How does a binder grip a surface where long, positively charged side chains lie beside exposed backbone, aromatic rings and a chain terminus? Charges need partners, backbone needs well-aimed hydrogen bonds, and rings favor nonpolar cover. This site on bacterial translation initiation factor IF-1 asks all of these of a nanobody. Every structure here is a model, and every change in binding is a prediction rather than a measurement.

Target: MKNNVTTIEGEVIENLPNTLFKIHLDESEKIIIGYLSGKMRKHYIKILPGDRVKVEMTPYDLDRGRIVYRKSS

Starting nanobody: QVQLVETGGGSVQAGDSLTLSCAASERLDDFELLGWYRQVPGKEREPVAALTVVIDVGNYADSVEGRFTISRDNAKNTMYLRMSSLKPEDTAVYYCAAVEDGIYVDEFKYWGQGTQVTVSS

Co-folded model of the target and the binder:
Amino acid sequence: MKNNVTTIEGEVIENLPNTLFKIHLDESEKIIIGYLSGKMRKHYIKILPGDRVKVEMTPYDLDRGRIVYRKSS
Amino acid sequence: QVQLVETGGGSVQAGDSLTLSCAASERLDDFELLGWYRQVPGKEREPVAALTVVIDVGNYADSVEGRFTISRDNAKNTMYLRMSSLKPEDTAVYYCAAVEDGIYVDEFKYWGQGTQVTVSS
Repeated sequence: MKNNVTTIEGEVIENLPNTLFKIHLDESEKIIIGYLSGKMRKHYIKILPGDRVKVEMTPYDLDRGRIVYRKSS
Repeated sequence: QVQLVETGGGSVQAGDSLTLSCAASERLDDFELLGWYRQVPGKEREPVAALTVVIDVGNYADSVEGRFTISRDNAKNTMYLRMSSLKPEDTAVYYCAAVEDGIYVDEFKYWGQGTQVTVSS
């Protein structure tokens, strides 16, 4: 289950129900569905459209990613 | 303190089905990853199944893919392992596990005491 993990930056473009997010990945035409890491949920991190985020992706799920960092700006 | 309690183990014949339950002392939505490990005496624990809670996605060891299903019932604070087409090789002590922050099975923090499953040919 533990495999190659890539961290990719992106921009949140839309908030979705159930604390999910549409994210446009940098240097890509790809839009994925992001979810907060357990740590970020526990700390009540708010995500807004326009926020810059770091997303963990695996080669086995190219459509969903785990948000691990929000850059304030 | 988080507590996990397995039930549902027992002795069955090859080809039978059996469902294990794991009751948690906390809401299941408080965890990021839920899962099951098993251990044959004299061998290392091995991962069987894991569920990434927020997106409700299960992942399985190759040896059980297509036969086992991890699921949960939030109202009962209980996760399940439905095991079908059981083989003698599935004989082991089964442990449920959970973690608040992580998506890899080597990050599990909380463990149950285990329940024995025995499959006779």

Numbering runs sequentially along each chain, without an antibody scheme. At the start, the nanobody's E32 and D101 form salt bridges with target R66 and hydrogen bonds to the backbone of a helix around G38. CDR2 covers target Y35 and R64, while CDR3 reaches the N-terminus. Mutations are always in the nanobody, and each variant is compared with the template, the best design so far.

## Variant 1: F31V and Y104F

With F31V in CDR1 and Y104F in CDR3, predicted binding is essentially unchanged. F31 only grazes target R41, and valine makes no lasting contact. Phenylalanine keeps the tyrosine's contacts with target K2 and V5 and adds N3, which also gains a hydrogen bond with the nanobody's D106. The hydroxyl at 104 seems dispensable. The template stays.

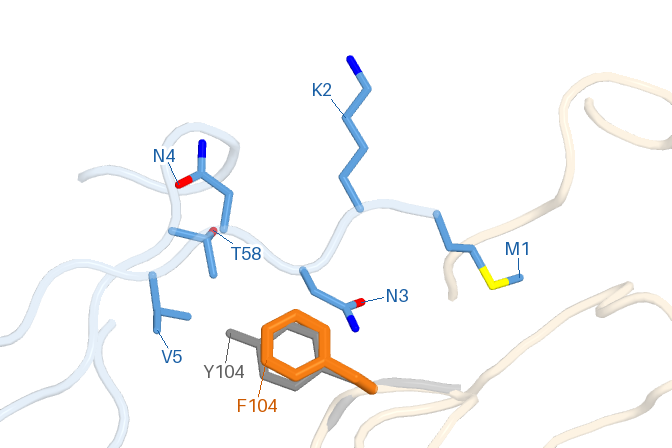
Y104F near target K2, N3 and V5, with the old side chain gray, the new one orange and target residues blue. Only one of the repeated predictions is pictured each time, with dashes for its possible hydrogen bonds; the discussion ignores those that don't recur across predictions.

## Variant 2: E32S and V54D

Combining E32S in CDR1 with V54D in CDR2 is expected to give a much weaker binder, and no reliable complex emerges. Serine lacks the charge and reach with which E32 engages target R66 and G38. Aspartate puts a charge where V54 lies against target Y35 and R41. Either could be responsible.

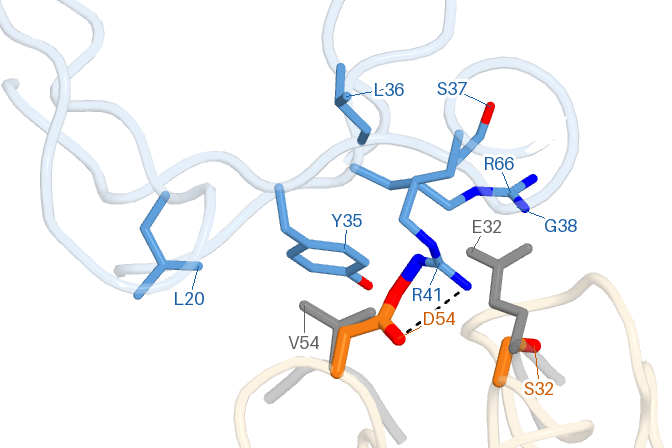
V54D and E32S near target Y35, G38, R41 and R66.

## Variant 3: D30E and E32I

The CDR1 pair D30E and E32I sharply reduces predicted binding, leaving the placement uncertain. D30 merely brushes target R41, and glutamate keeps its charge. The likelier culprit is isoleucine, whose hydrocarbon side chain cannot reproduce E32's salt bridge with target R66.

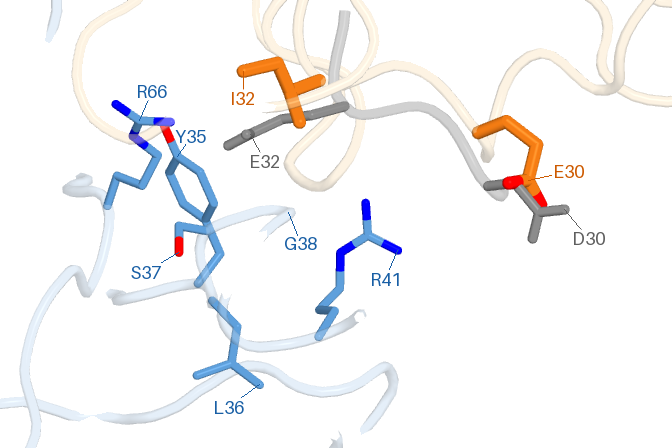
E32I and D30E near target G38, R41 and R66.

## Variant 4: G102F and Y104V

G102F and Y104V, both in CDR3, are expected to make a far weaker binder, with no dependable binding mode. G102 sits at the edge of target R66, where a ring may crowd the interface or strain the loop. Valine also removes the ring resting on target K2 and V5.

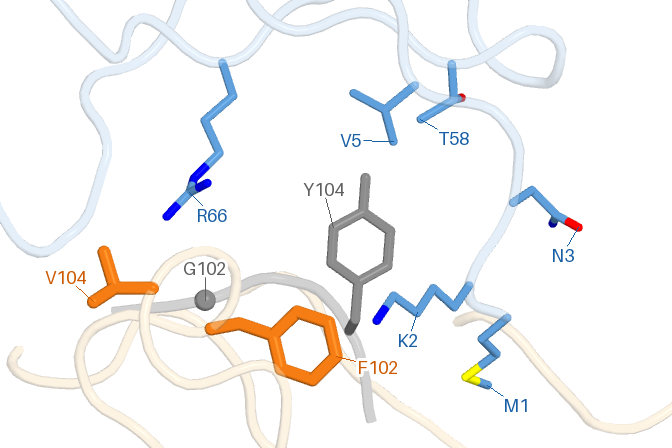
Y104V and G102F, laid onto the template's pose, near target K2, V5 and R66.

## Variant 5: V57T and D101P

After V57T in CDR2 and D101P in CDR3, predicted binding is greatly reduced and the docking is unresolved. V57 has little contact with target R64, whereas D101 bonds to the backbone of target G38 and K39 and pairs with R66. Proline removes that carboxylate and constrains the loop, making it the more plausible cause.

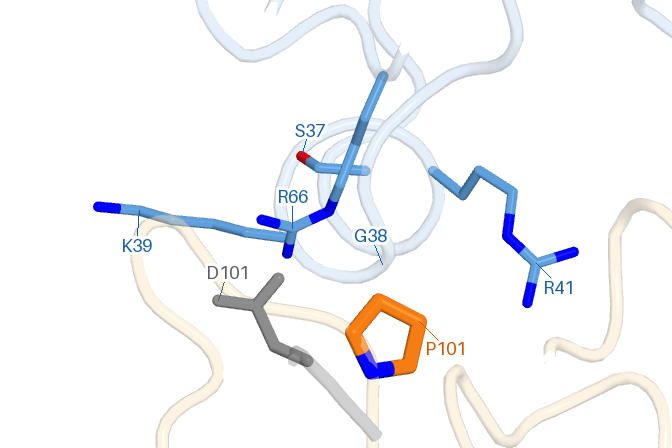
D101P, laid onto the template's pose, near target G38, K39 and R66.

## Variant 6: G102R and D106H

Introducing G102R and D106H into CDR3 lowers predicted binding steeply, and the complex cannot be modelled with confidence. Arginine brings bulk and positive charge next to target R66, while histidine gives up D106's salt bridge with target K2. Both plausibly suit this basic surface poorly.

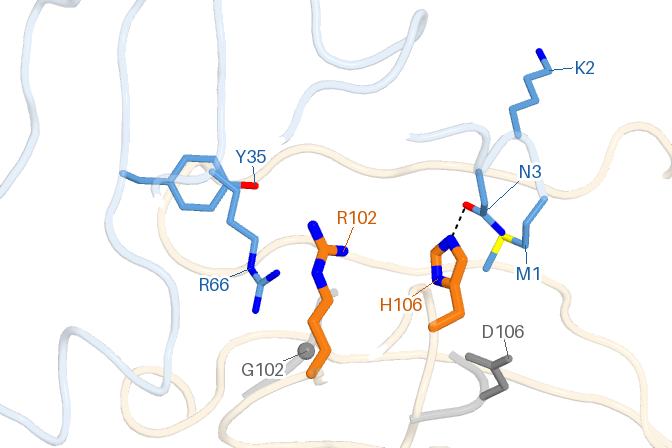
G102R and D106H near target K2, N3 and R66.

## Variant 7: E32D and D101L

The variant carrying E32D and D101L is expected to be a much weaker binder and has no well-defined position on the target. Both partners of target R66 change: one acid is shortened, and the other becomes nonpolar. Whether aspartate alone would serve at 32 remains open.

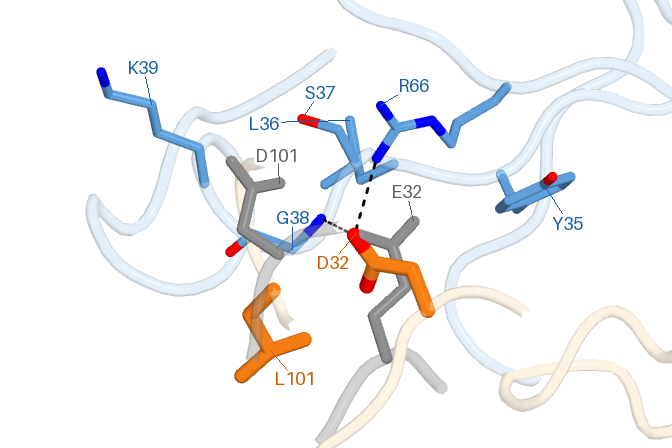
E32D and D101L near target G38, K39 and R66.

## Variant 8: D101L and G102A

Pairing D101L with G102A in CDR3 also leaves predicted binding far lower, without a trustworthy complex. E32 is intact this time, but leucine cannot accept hydrogen bonds from the target's G38 and K39 backbone or balance R66. Alanine may add strain by restricting the neighboring backbone.

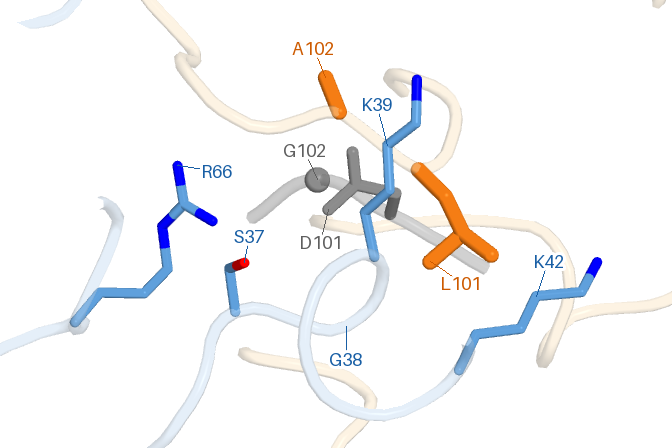
D101L and G102A near target G38, K39 and R66.

## Variant 9: F31D and I55L

F31D in CDR1 and I55L in CDR2 leave predicted binding about level. Aspartate, like phenylalanine, only skims target R41, so the added charge finds no firm partner. Leucine preserves isoleucine's contacts with target Y35 and R64, while the nanobody's V54 loses touch with R41. Both positions appear tolerant, but neither mutation is kept.

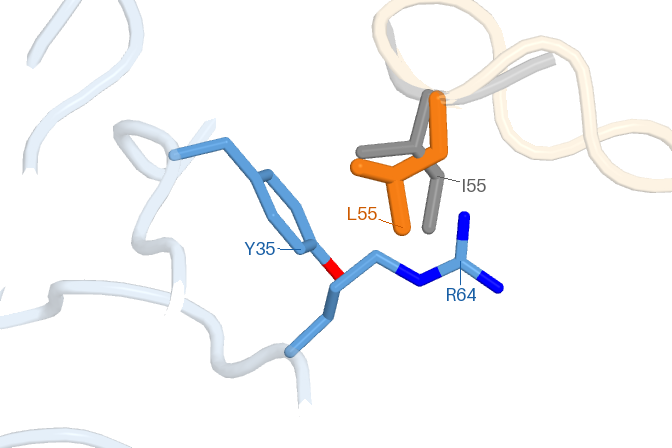
I55L beside target Y35 and R64.

## Variant 10: D101T and I103L

With the CDR3 mutations D101T and I103L, predicted binding drops heavily and no convincing arrangement is found. Threonine can form hydrogen bonds but lacks D101's charge, suggesting that polarity alone is insufficient beside target R66. Leucine also reshapes the side chain that I103 lays against that arginine, so the cause is uncertain.

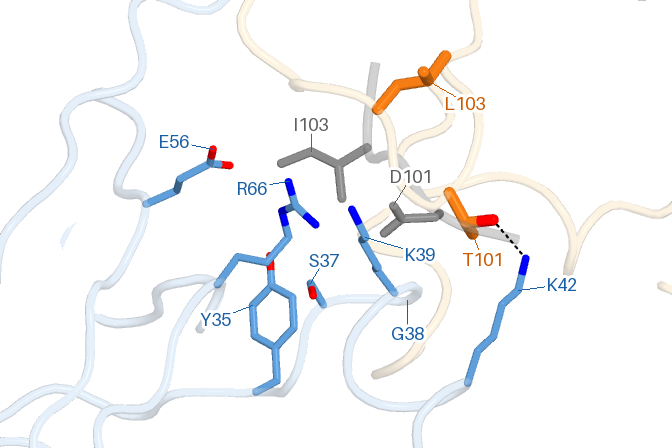
D101T and I103L near target G38, K39 and R66.

## Variant 11: V57I and Y104R

V57I in CDR2 together with Y104R in CDR3 is expected to give a much stronger binder. The extra carbon at 57 turns a glancing contact with target R64 into steady packing. Arginine trades the tyrosine's contacts with target K2 and V5 for N3. Elsewhere, the nanobody's framework residue P47 meets target M1, and its N59 meets Y60.

The gain may come from this broader fit, though neither mutation is tested alone. Both enter the template.

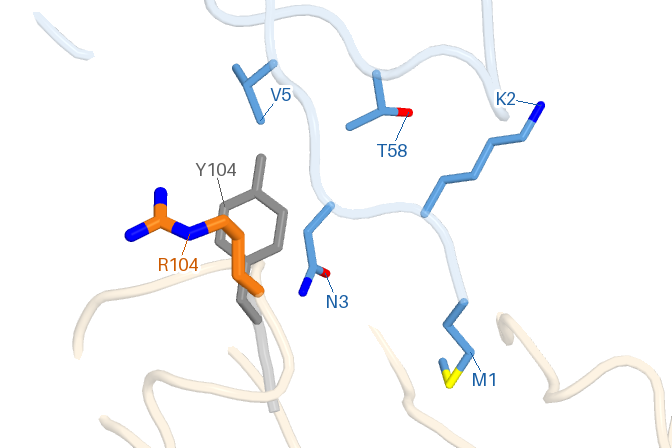
Y104R near target K2, N3 and V5.

## Variant 12: D29N and E32R

Making D29N and E32R in CDR1 greatly reduces predicted binding, and the model settles on no reliable fit. D29 now has only marginal contact with target R41. Reversing the charge at 32 replaces a salt bridge to target R66 with likely repulsion, the readier explanation.

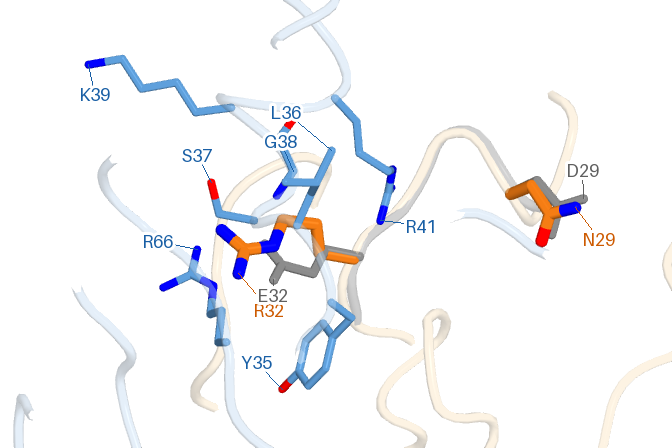
E32R and D29N, laid onto the template's pose, near target G38, R41 and R66.

## Variant 13: E32Y and G102Y

With E32Y in CDR1 and G102Y in CDR3, the nanobody is expected to be a far weaker binder, its orientation undetermined. Tyrosine can stack against arginine, but here two rings arrive near target R66 at the cost of a salt bridge. Crowding and lost charge may both contribute.

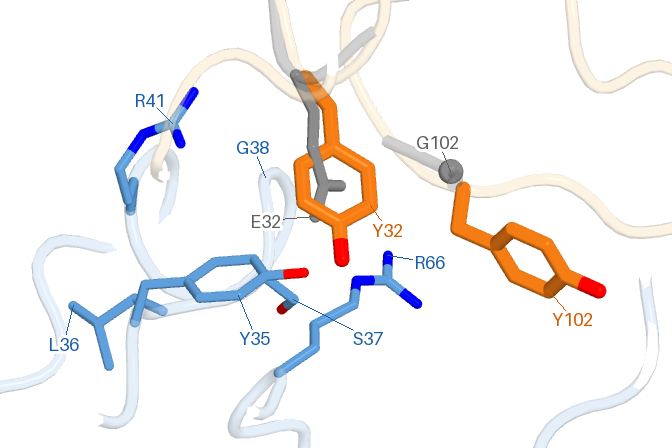
E32Y and G102Y, laid onto the template's pose, near target G38 and R66.

## Variant 14: I55V and E107D

I55V in CDR2 and E107D in CDR3 improve predicted binding. The smaller valine still touches target Y35 and R64, and neither acid at 107 makes a persistent contact. The nanobody's I57 now reaches target Y60, and its N59 forms a hydrogen bond with the K2 backbone. Trimming 55 may let CDR2 settle closer, although an indirect effect from 107 is possible. This variant becomes the template.

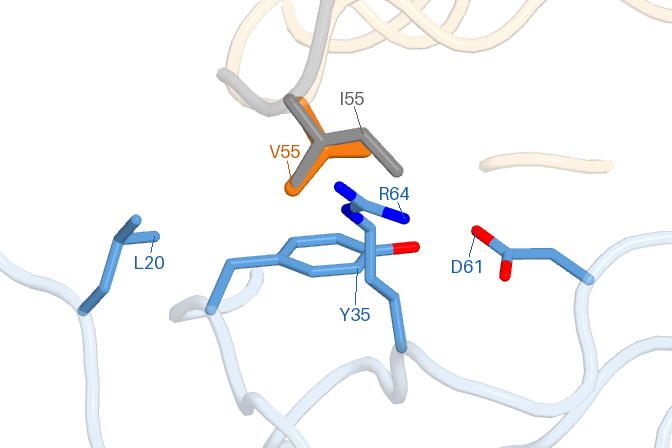
I55V near target Y35, D61 and R64.

## Variant 15: D29E and R104L

For D29E in CDR1 with R104L in CDR3, predicted binding is substantially reduced. Neither acid at 29 engages the target steadily. R104 lies against target N3 and V5 in the template, whereas leucine touches N3 and N4. The nanobody also loses I57's contact with target Y60 and N59's bond to K2, suggesting a disturbance that extends to CDR2.

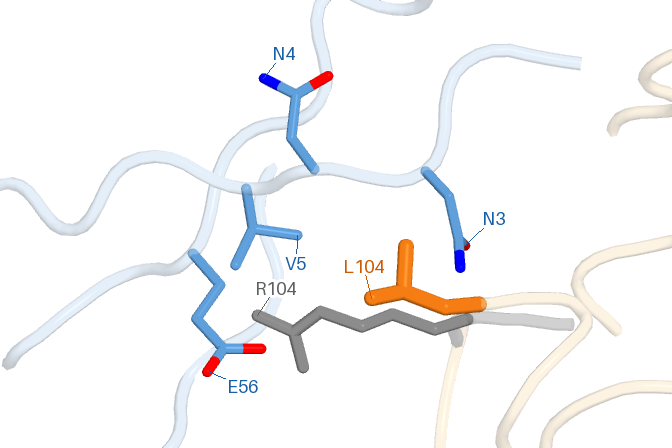
R104L near target N3, N4 and V5.

## Variant 16: D29R and N59S

D29R in CDR1 and N59S in CDR2 are expected to yield a much weaker binder. Position 29 gains a backbone hydrogen bond with target R41. However, N59 touches target M1 and Y60 and bonds to the K2 backbone, while the shorter serine only grazes M1. The nanobody's I57 also leaves Y60. These losses probably outweigh the new bond, though the added positive charge may hurt too.

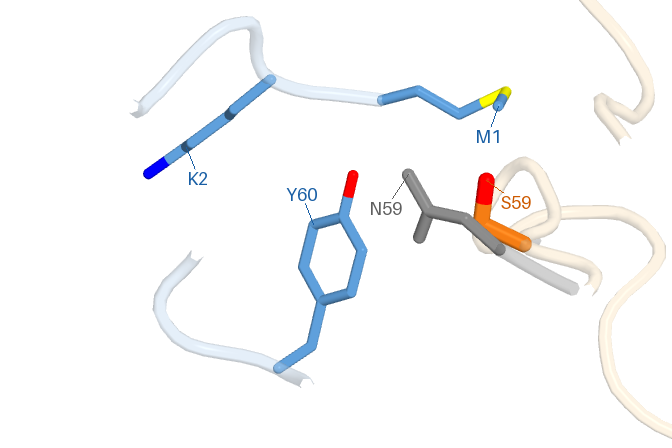
N59S near target M1, K2 and Y60.

## Variant 17: T52I and V55T

With T52I and V55T in CDR2, predicted binding is improved. Isoleucine keeps threonine's contact with target Y35 and extends to Y60, giving nonpolar cover to both rings. Threonine at 55, similar in shape to valine, retains target Y35 and R64. The nanobody's I103 also gains target V5. The added packing is a plausible source of the gain, and both mutations join the template.

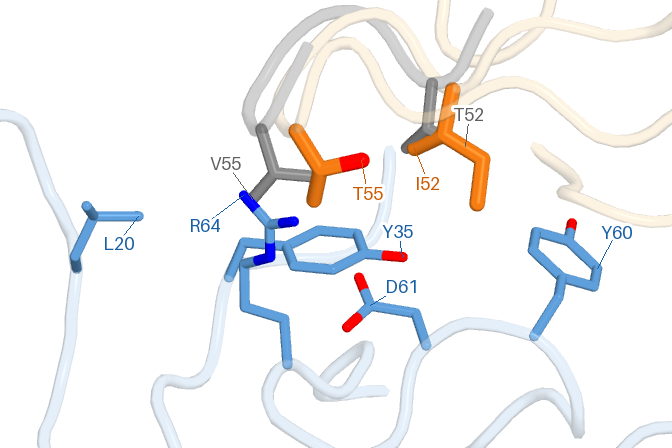
V55T and T52I near target Y35, Y60 and R64.

## Variant 18: I57Y and G102W

I57Y in CDR2 and G102W in CDR3 cause a large fall in predicted binding, with no credible bound structure. Tyrosine may be too large where I57 fits against target Y60 and R64, and tryptophan may crowd R66. Their effects cannot be separated, and the template stays.

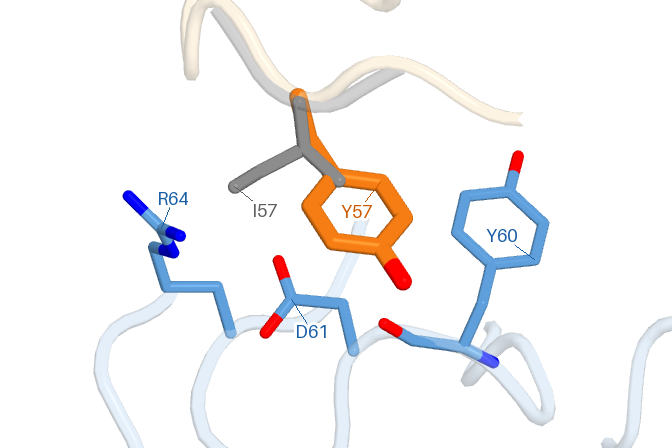
I57Y, laid onto the template's pose, near target Y60, D61 and R64.

## What the target asks of a binder

The best design is variant 17, carrying T52I, I55T, V57I, Y104R and E107D relative to the start. It is expected to be a much stronger binder than the starting nanobody, and its interface is modelled confidently.

Final nanobody: QVQLVETGGGSVQAGDSLTLSCAASERLDDFELLGWYRQVPGKEREPVAALIVVTDIGNYADSVEGRFTISRDNAKNTMYLRMSSLKPEDTAVYYCAAVEDGIRVDDFKYWGQGTQVTVSS

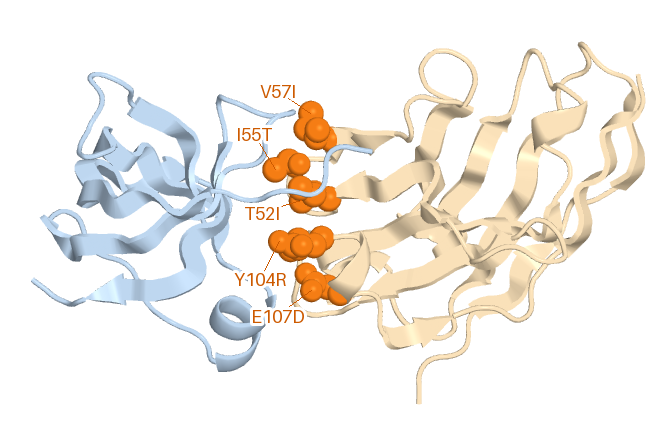
The final complex, with the target pale blue, the nanobody pale orange and side chains that differ from the start as orange spheres.

The predictions favor an acidic anchor: nanobody E32 and D101, paired with target R66 and bonded to the helix backbone at G38 and K39. Glycine at 102 and isoleucine at 103 complete this region. Every variant altering any of these four is predicted to bind far worse, though always with a second mutation present.

In CDR2, the predictions favor moderately sized, branched side chains against target Y35, Y60 and R64: isoleucine at 52 and 57, valine at 54, and threonine or valine at 55. At the target's N-terminus, they favor polar partners, with N59 bonding to the K2 backbone and R104 and D106 meeting N3. Nanobody P47 and V105 add nonpolar contact with target M1.

Position 31 appears forgiving. The changes to avoid, on these predictions, are removing either anchoring acid, putting bulk at 102, shortening N59, and replacing R104 with an aliphatic side chain.